# A minibinder against a winged helix DNA-binding protein

The surface this binder covers is mostly helical: a patch of aromatic and aliphatic side chains bordered by polar and charged ones. It belongs to the target, a winged helix DNA-binding protein from Olivibacter, shown here in what may be a single domain. The binder has 75 residues and three helices.

Target: MDYNLVIQLLSELRQYEQEMNRSPDNIHSFATWLINKRDFNDAADESLFMRINWHGKDRGGKAHYNASHLITAVGRHKMNYIRQALDGTAFDTYDEFAFMLSLVFKGNYSPSKLIETHLQLKPTGIEVIRRLLKKQLVEQTPSETDKRAKVLSATTLGKQAFYLALQRINKVTDLIMSPLSEKERLVLLSLLQKLDQRHRPIYSLDKKSSFDELISMFESDNPQYSDPKNEK

Starting binder: MSQEEEMQAEFMKMLLGMTDEDIEDMGSFAFSLLEEYEGDDDLDEDEIQRAYNAFVRDFVAFMKARRAYFRKLAA

All structures and outcomes here are computed, and no experiment supports them. Each variant is built on the incumbent, the best design so far, and compared with it. Substituted positions are always the binder's.

## Around target F105 and Y163

What follows from E to K at position 10 and L to Y at position 34? E10 rests on target L164, and L34 on target F105 and K106.

Prediction: The pair is tolerated, with essentially no change, and the incumbent stays. K10 still meets L164, while Y34 keeps the old contacts and adds target L101. Both sites seem able to accept another long or bulky side chain.

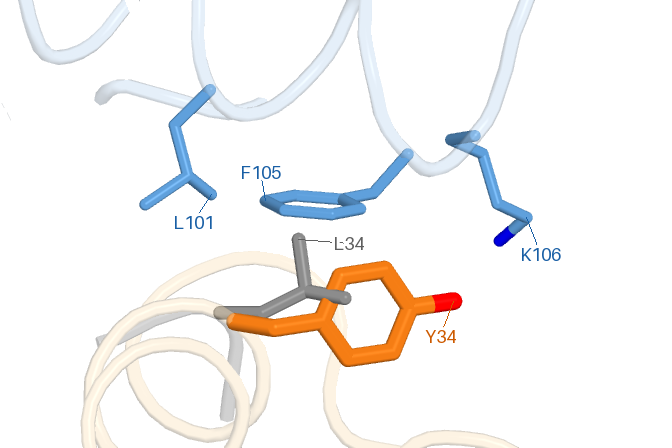
L to Y at position 34 beside target L101, F105 and K106, with the old side chain gray, the new one orange and target residues blue. In every panel, a dashed line is a polar contact in that particular model; only those that persist from model to model count as bonds in the text.

How does the binder fare with E to S at position 4 and F to Y at position 55? E4 grazes target L157, and F55 lies against target F105.

Prediction: This variant is damaging. Y55 reaches target K106 as well as F105, but binder M7 loses target Q160 and L164. Weaker helix 1 packing may contribute, though neither substitution is isolated.

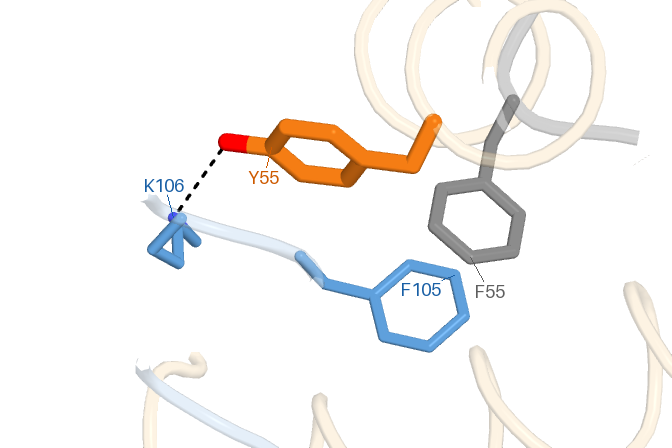
F to Y at position 55, with target F105 and K106.

What about Q to F at position 3, M to S at position 14 and F to M at position 55? Q3 skims target K135 and L157, M14 covers target Y163, L164 and Q167, and F55 meets target F105.

Prediction: Together they are damaging. F3 finds target A90, M55 touches F105 and K106, and S14 hydrogen-bonds to Q167. That bond may be poor compensation for methionine's broad nonpolar contact.

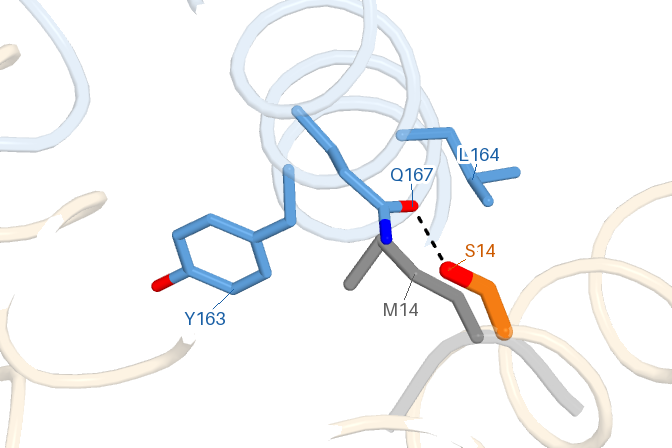
M to S at position 14, with target Y163, L164 and Q167.

## Helix 2 and the face around target L101

What happens with Y to L at position 37 and F to L at position 62? Y37 sits against target A98, L101 and H118, and F62 against target Y163.

Prediction: Heavy damage is expected. L37 retains only H118, and L62 has no lasting target contact. Leucine probably cannot span the surface that the tyrosine covers.

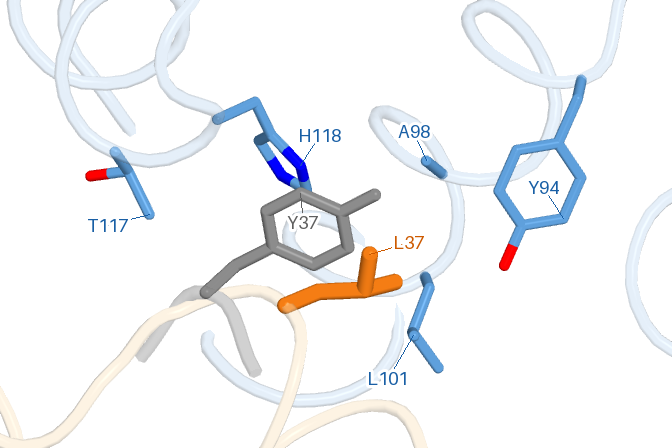
Y to L at position 37, with target Y94, A98, L101, T117 and H118.

Suppose the substitutions are M to H at position 18, L to V at position 33 and E to H at position 38? M18 brushes target Q167, and L33 contacts target F97 and L101. E38 hydrogen-bonds to target S102 and Y109 and leans on target K106 and T117.

Prediction: The set is severely damaging. H18 gains a hydrogen bond to target Y163, but V33 loses F97 and H38 holds no steady contact. The lost packing and glutamate bonds likely outweigh the gain.

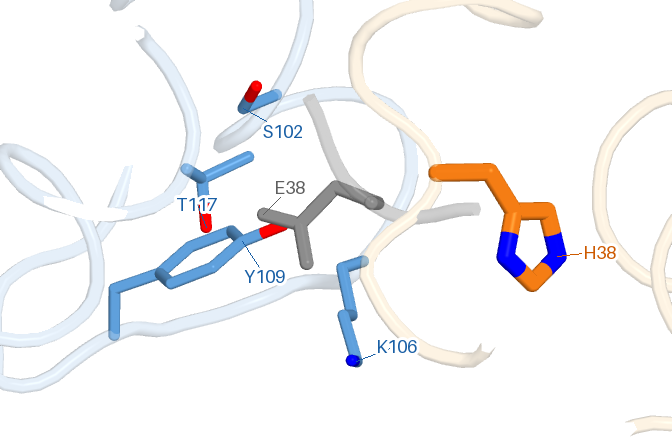
E to H at position 38, with target S102, K106, Y109 and T117.

How do L to S at position 34 and G to D at position 39 compare? L34 lies on target F105 and K106, while G39, in a loop, has no steady partner.

Prediction: They prove strongly damaging in the model. S34 only grazes target L101 and K106, and D39 stays unengaged. Binder E38 gains a salt bridge to K106 but loses its bond to target S102. Serine may be too small, and losing glycine could strain the loop.

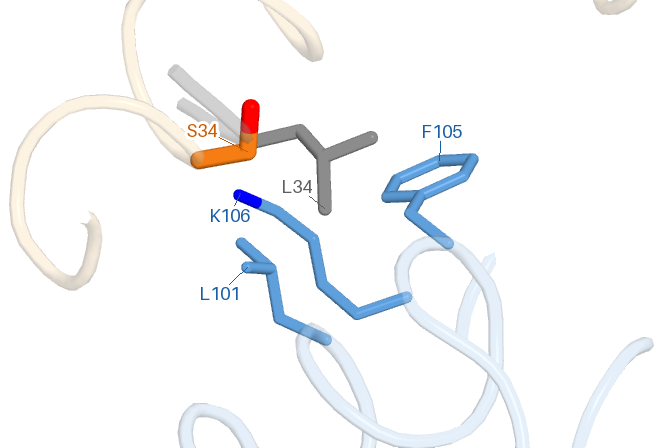
L to S at position 34, with target L101, F105 and K106.

What comes of Y to I at position 37 and F to Y at position 55? Y37 touches target A98, L101 and H118, and F55 touches target F105.

Prediction: The result is damaging. I37 loses L101, and Y55 trades F105 for target K106. Thinner cover of the hydrophobic patch is a plausible cause.

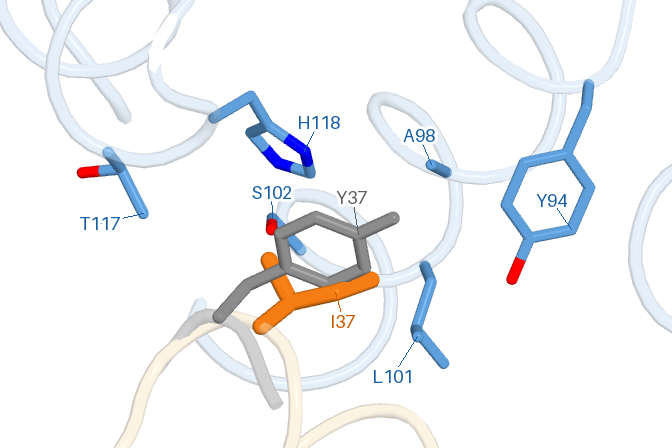
Y to I at position 37, with target Y94, A98, L101, S102, T117 and H118.

What of F to W at position 29, E to R at position 38 and F to L at position 59? F29 contacts target L166, I169 and N170, E38 bonds to target S102 and Y109, and F59 bridges target F105, Y163 and L166.

Prediction: This combination is very damaging, and the binder cannot be placed reliably. Crowding by tryptophan, a positive charge near target K106 or reduced packing at 59 could each contribute.

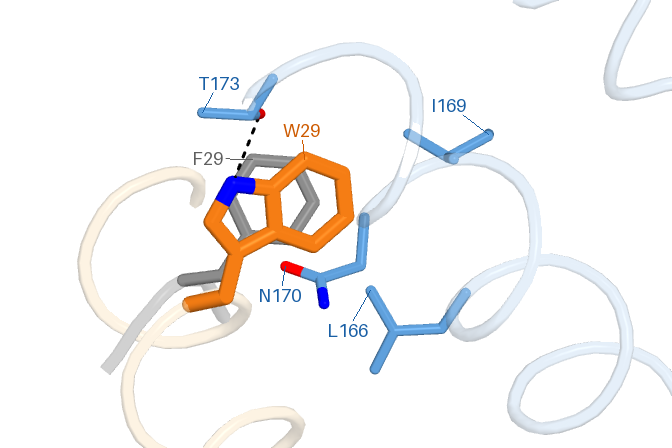
F to W at position 29, with target L166, I169, N170 and T173.

What do Y to M at position 37 and E to F at position 38 do? Y37 covers target A98, L101 and H118, and E38 bonds to target S102 and Y109.

Prediction: The pair comes out as damaging. M37 keeps the tyrosine's partners, and F38 rests on target K106 and T117. Phenylalanine cannot make the glutamate's hydrogen bonds, which may explain the decline.

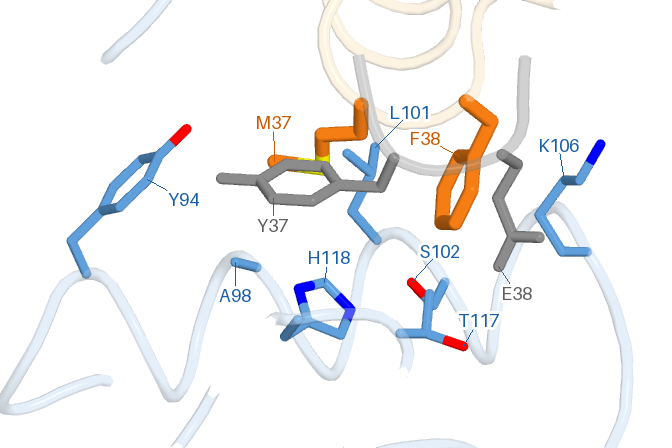
Y to M at position 37 and E to F at position 38, with target Y94, A98, L101, S102, K106, T117 and H118.

## The target helix from L157 to N170

Where do Q to E at position 8, M to Q at position 26 and D to S at position 44 lead? Q8 skims target Q160, M26 contacts target Y163, L166 and Q167, and D44 has no steady partner.

Prediction: The variant is advantageous and becomes the incumbent, carrying all three substitutions forward. Q26 lies against target Q167 and N170, while positions 8 and 44 remain peripheral. Glutamine may suit these amide neighbours, but its share of the gain is unknown.

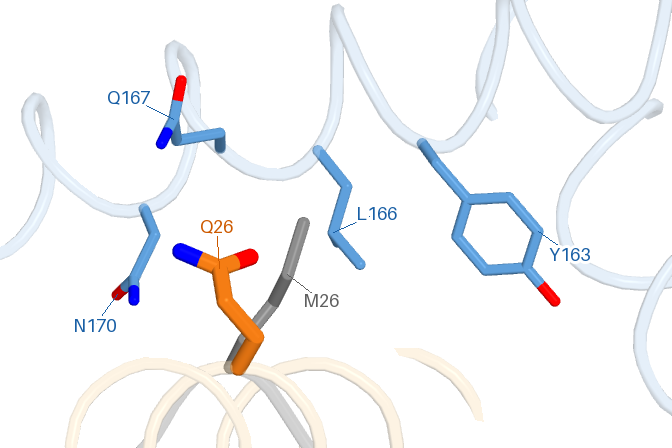
M to Q at position 26, with target Y163, L166, Q167 and N170.

What happens with E to A at position 4, F to N at position 11 and L to A at position 33? E4 brushes target Q136, L157 and Q160. F11 lies on target Q160 and Y163, and L33 on target F97 and L101.

Prediction: The damage is severe, and no dependable binding arrangement emerges. Shrinking hydrophobic side chains on both helices probably removes too much packing.

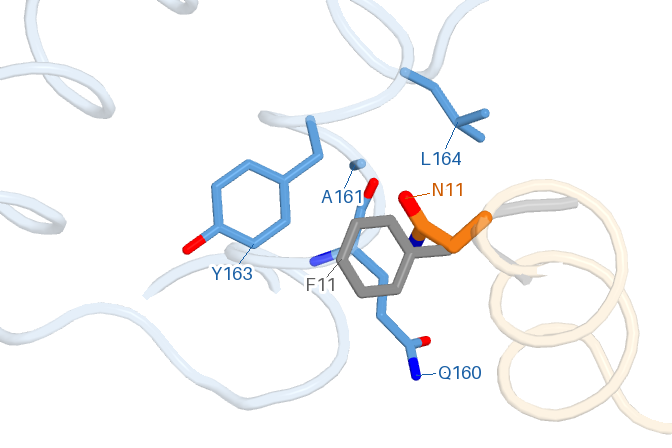
F to N at position 11, with target Q160, A161, Y163 and L164.

And M to F at position 7, M to E at position 14 and F to M at position 62? M7 contacts target L157, Q160 and A161, M14 covers target Y163, L164 and Q167, and F62 meets Y163.

Prediction: These are highly damaging together. F7 trades Q160 for target A90, M62 keeps Y163, and E14 only skims target L164, Q167 and K171. As with serine, a polar residue at 14 may leave nonpolar surface uncovered.

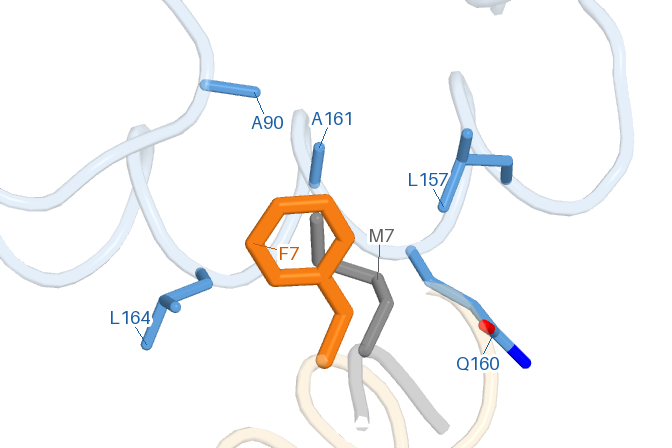
M to F at position 7, with target A90, L157, Q160, A161 and L164.

## The hydrophobic centre and its rim

How does the binder respond to Q to E at position 26, L to K at position 33 and L to M at position 34? Q26 touches target Q167 and N170, L33 target F97 and L101, and L34 target L101, F105 and K106.

Prediction: The variant is badly damaging, leaving the binder's placement uncertain. Burying lysine's charge against F97 and L101 is a likely cost, though it is not tested alone.

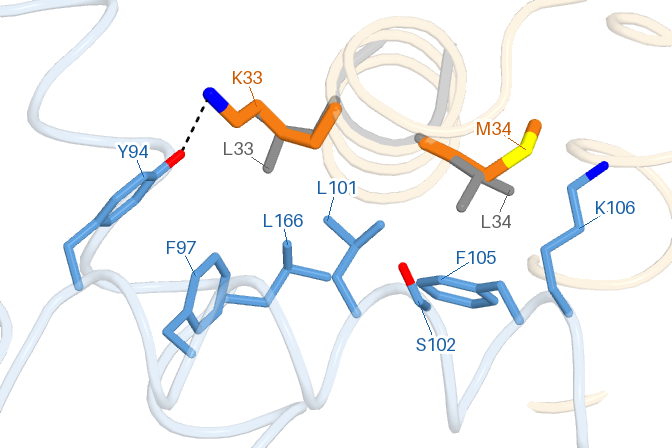
L to M at position 34 and L to K at position 33, with target Y94, F97, L101, S102, F105, K106 and L166.

What follows from E to Q at position 4 and F to I at position 55? E4 lightly touches target Q136, L157 and Q160, and F55 rests on target F105.

Prediction: A strongly damaging effect is computed. Q4 settles on L157 and I55 keeps F105, while binder M7 loses Q160 and binder F11 shifts from target Y163 to L164. These contacts do not readily explain so large a drop.

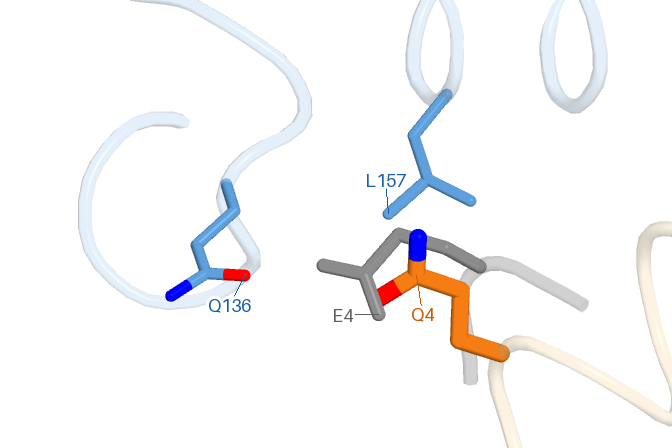
E to Q at position 4, with target Q136 and L157.

What about F to E at position 62 and R to E at position 66? F62 contacts target Y163, and R66 has no steady partner.

Prediction: The pair is advantageous, and both substitutions enter the new incumbent. E62 only brushes Y163, E66 stays free, and binder E38 regains target T117. The contacts offer little explanation, although added negative charge might help.

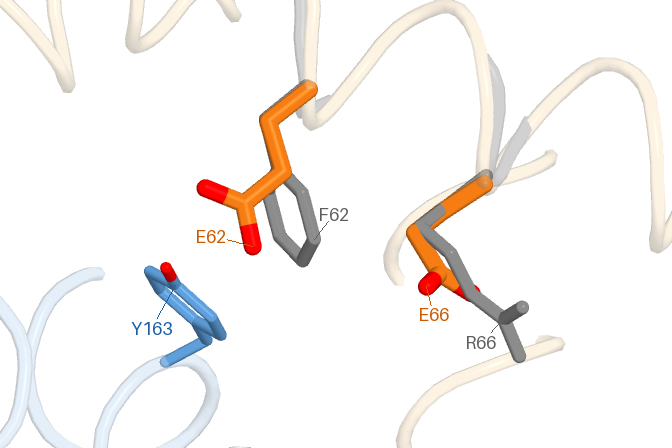
F to E at position 62 and R to E at position 66, with target Y163.

What results from Q to Y at position 26, E to L at position 38 and D to Y at position 41? Q26 meets target Q167 and N170, E38 bonds to target S102 and Y109, and D41 forms a salt bridge with target R200.

Prediction: The outcome is very damaging. Y26 bonds to the backbone of target Y163, L38 lies on target L101 and S102, and Y41 on target R200 and Y203. The polar links at 38 and 41 vanish, as does binder D25's bond to N170, and the new contacts apparently cannot compensate.

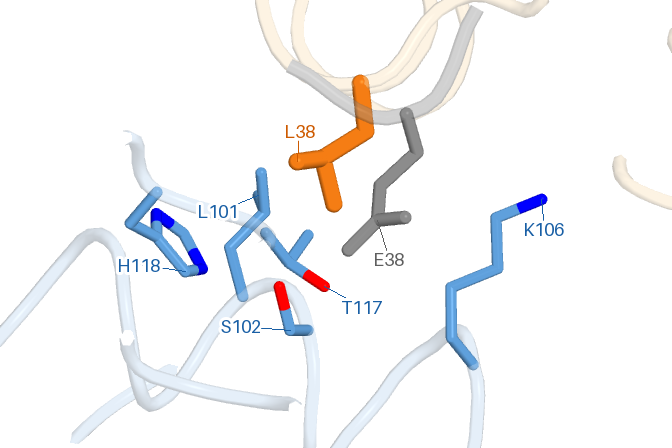
E to L at position 38, with target L101, S102, K106, T117 and H118, and the old binder overlaid on the new pose.

## The whole interface

The best design carries E8, Q26, S44, E62 and E66. It is predicted to improve on the start, with a confidently modelled interface.

Final binder: MSQEEEMEAEFMKMLLGMTDEDIEDQGSFAFSLLEEYEGDDDLSEDEIQRAYNAFVRDFVAEMKAERAYFRKLAA

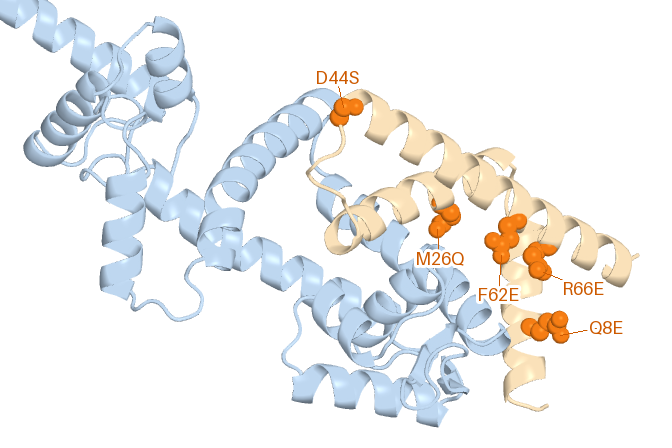
The final complex, with the target pale blue, the binder pale orange and side chains that differ from the start as orange spheres.

The predictions favor a broad hydrophobic centre, though grouped substitutions leave individual contributions uncertain. Binder F29, A30, L33, L34, F55 and F59 cover target F97, L101, F105, Y163, L166 and I169. Binder Y37 spans target A98, L101 and H118, while M7, F11 and M14 follow the target helix from L157 to Q167. Position 34 also accepts tyrosine.

At the rim they favor polar side chains: binder E38 for target S102 and Y109, D41 for target R200, and D25 and Q26 near target N170. Binder position 62 needs no aromatic ring when it and position 66 are both glutamate.

They argue against small or charged residues at binder positions 11, 14 and 33, serine at 34, and replacing Y37, E38 or F55. Every variant that makes such a change fares worse, even when it gains contacts elsewhere.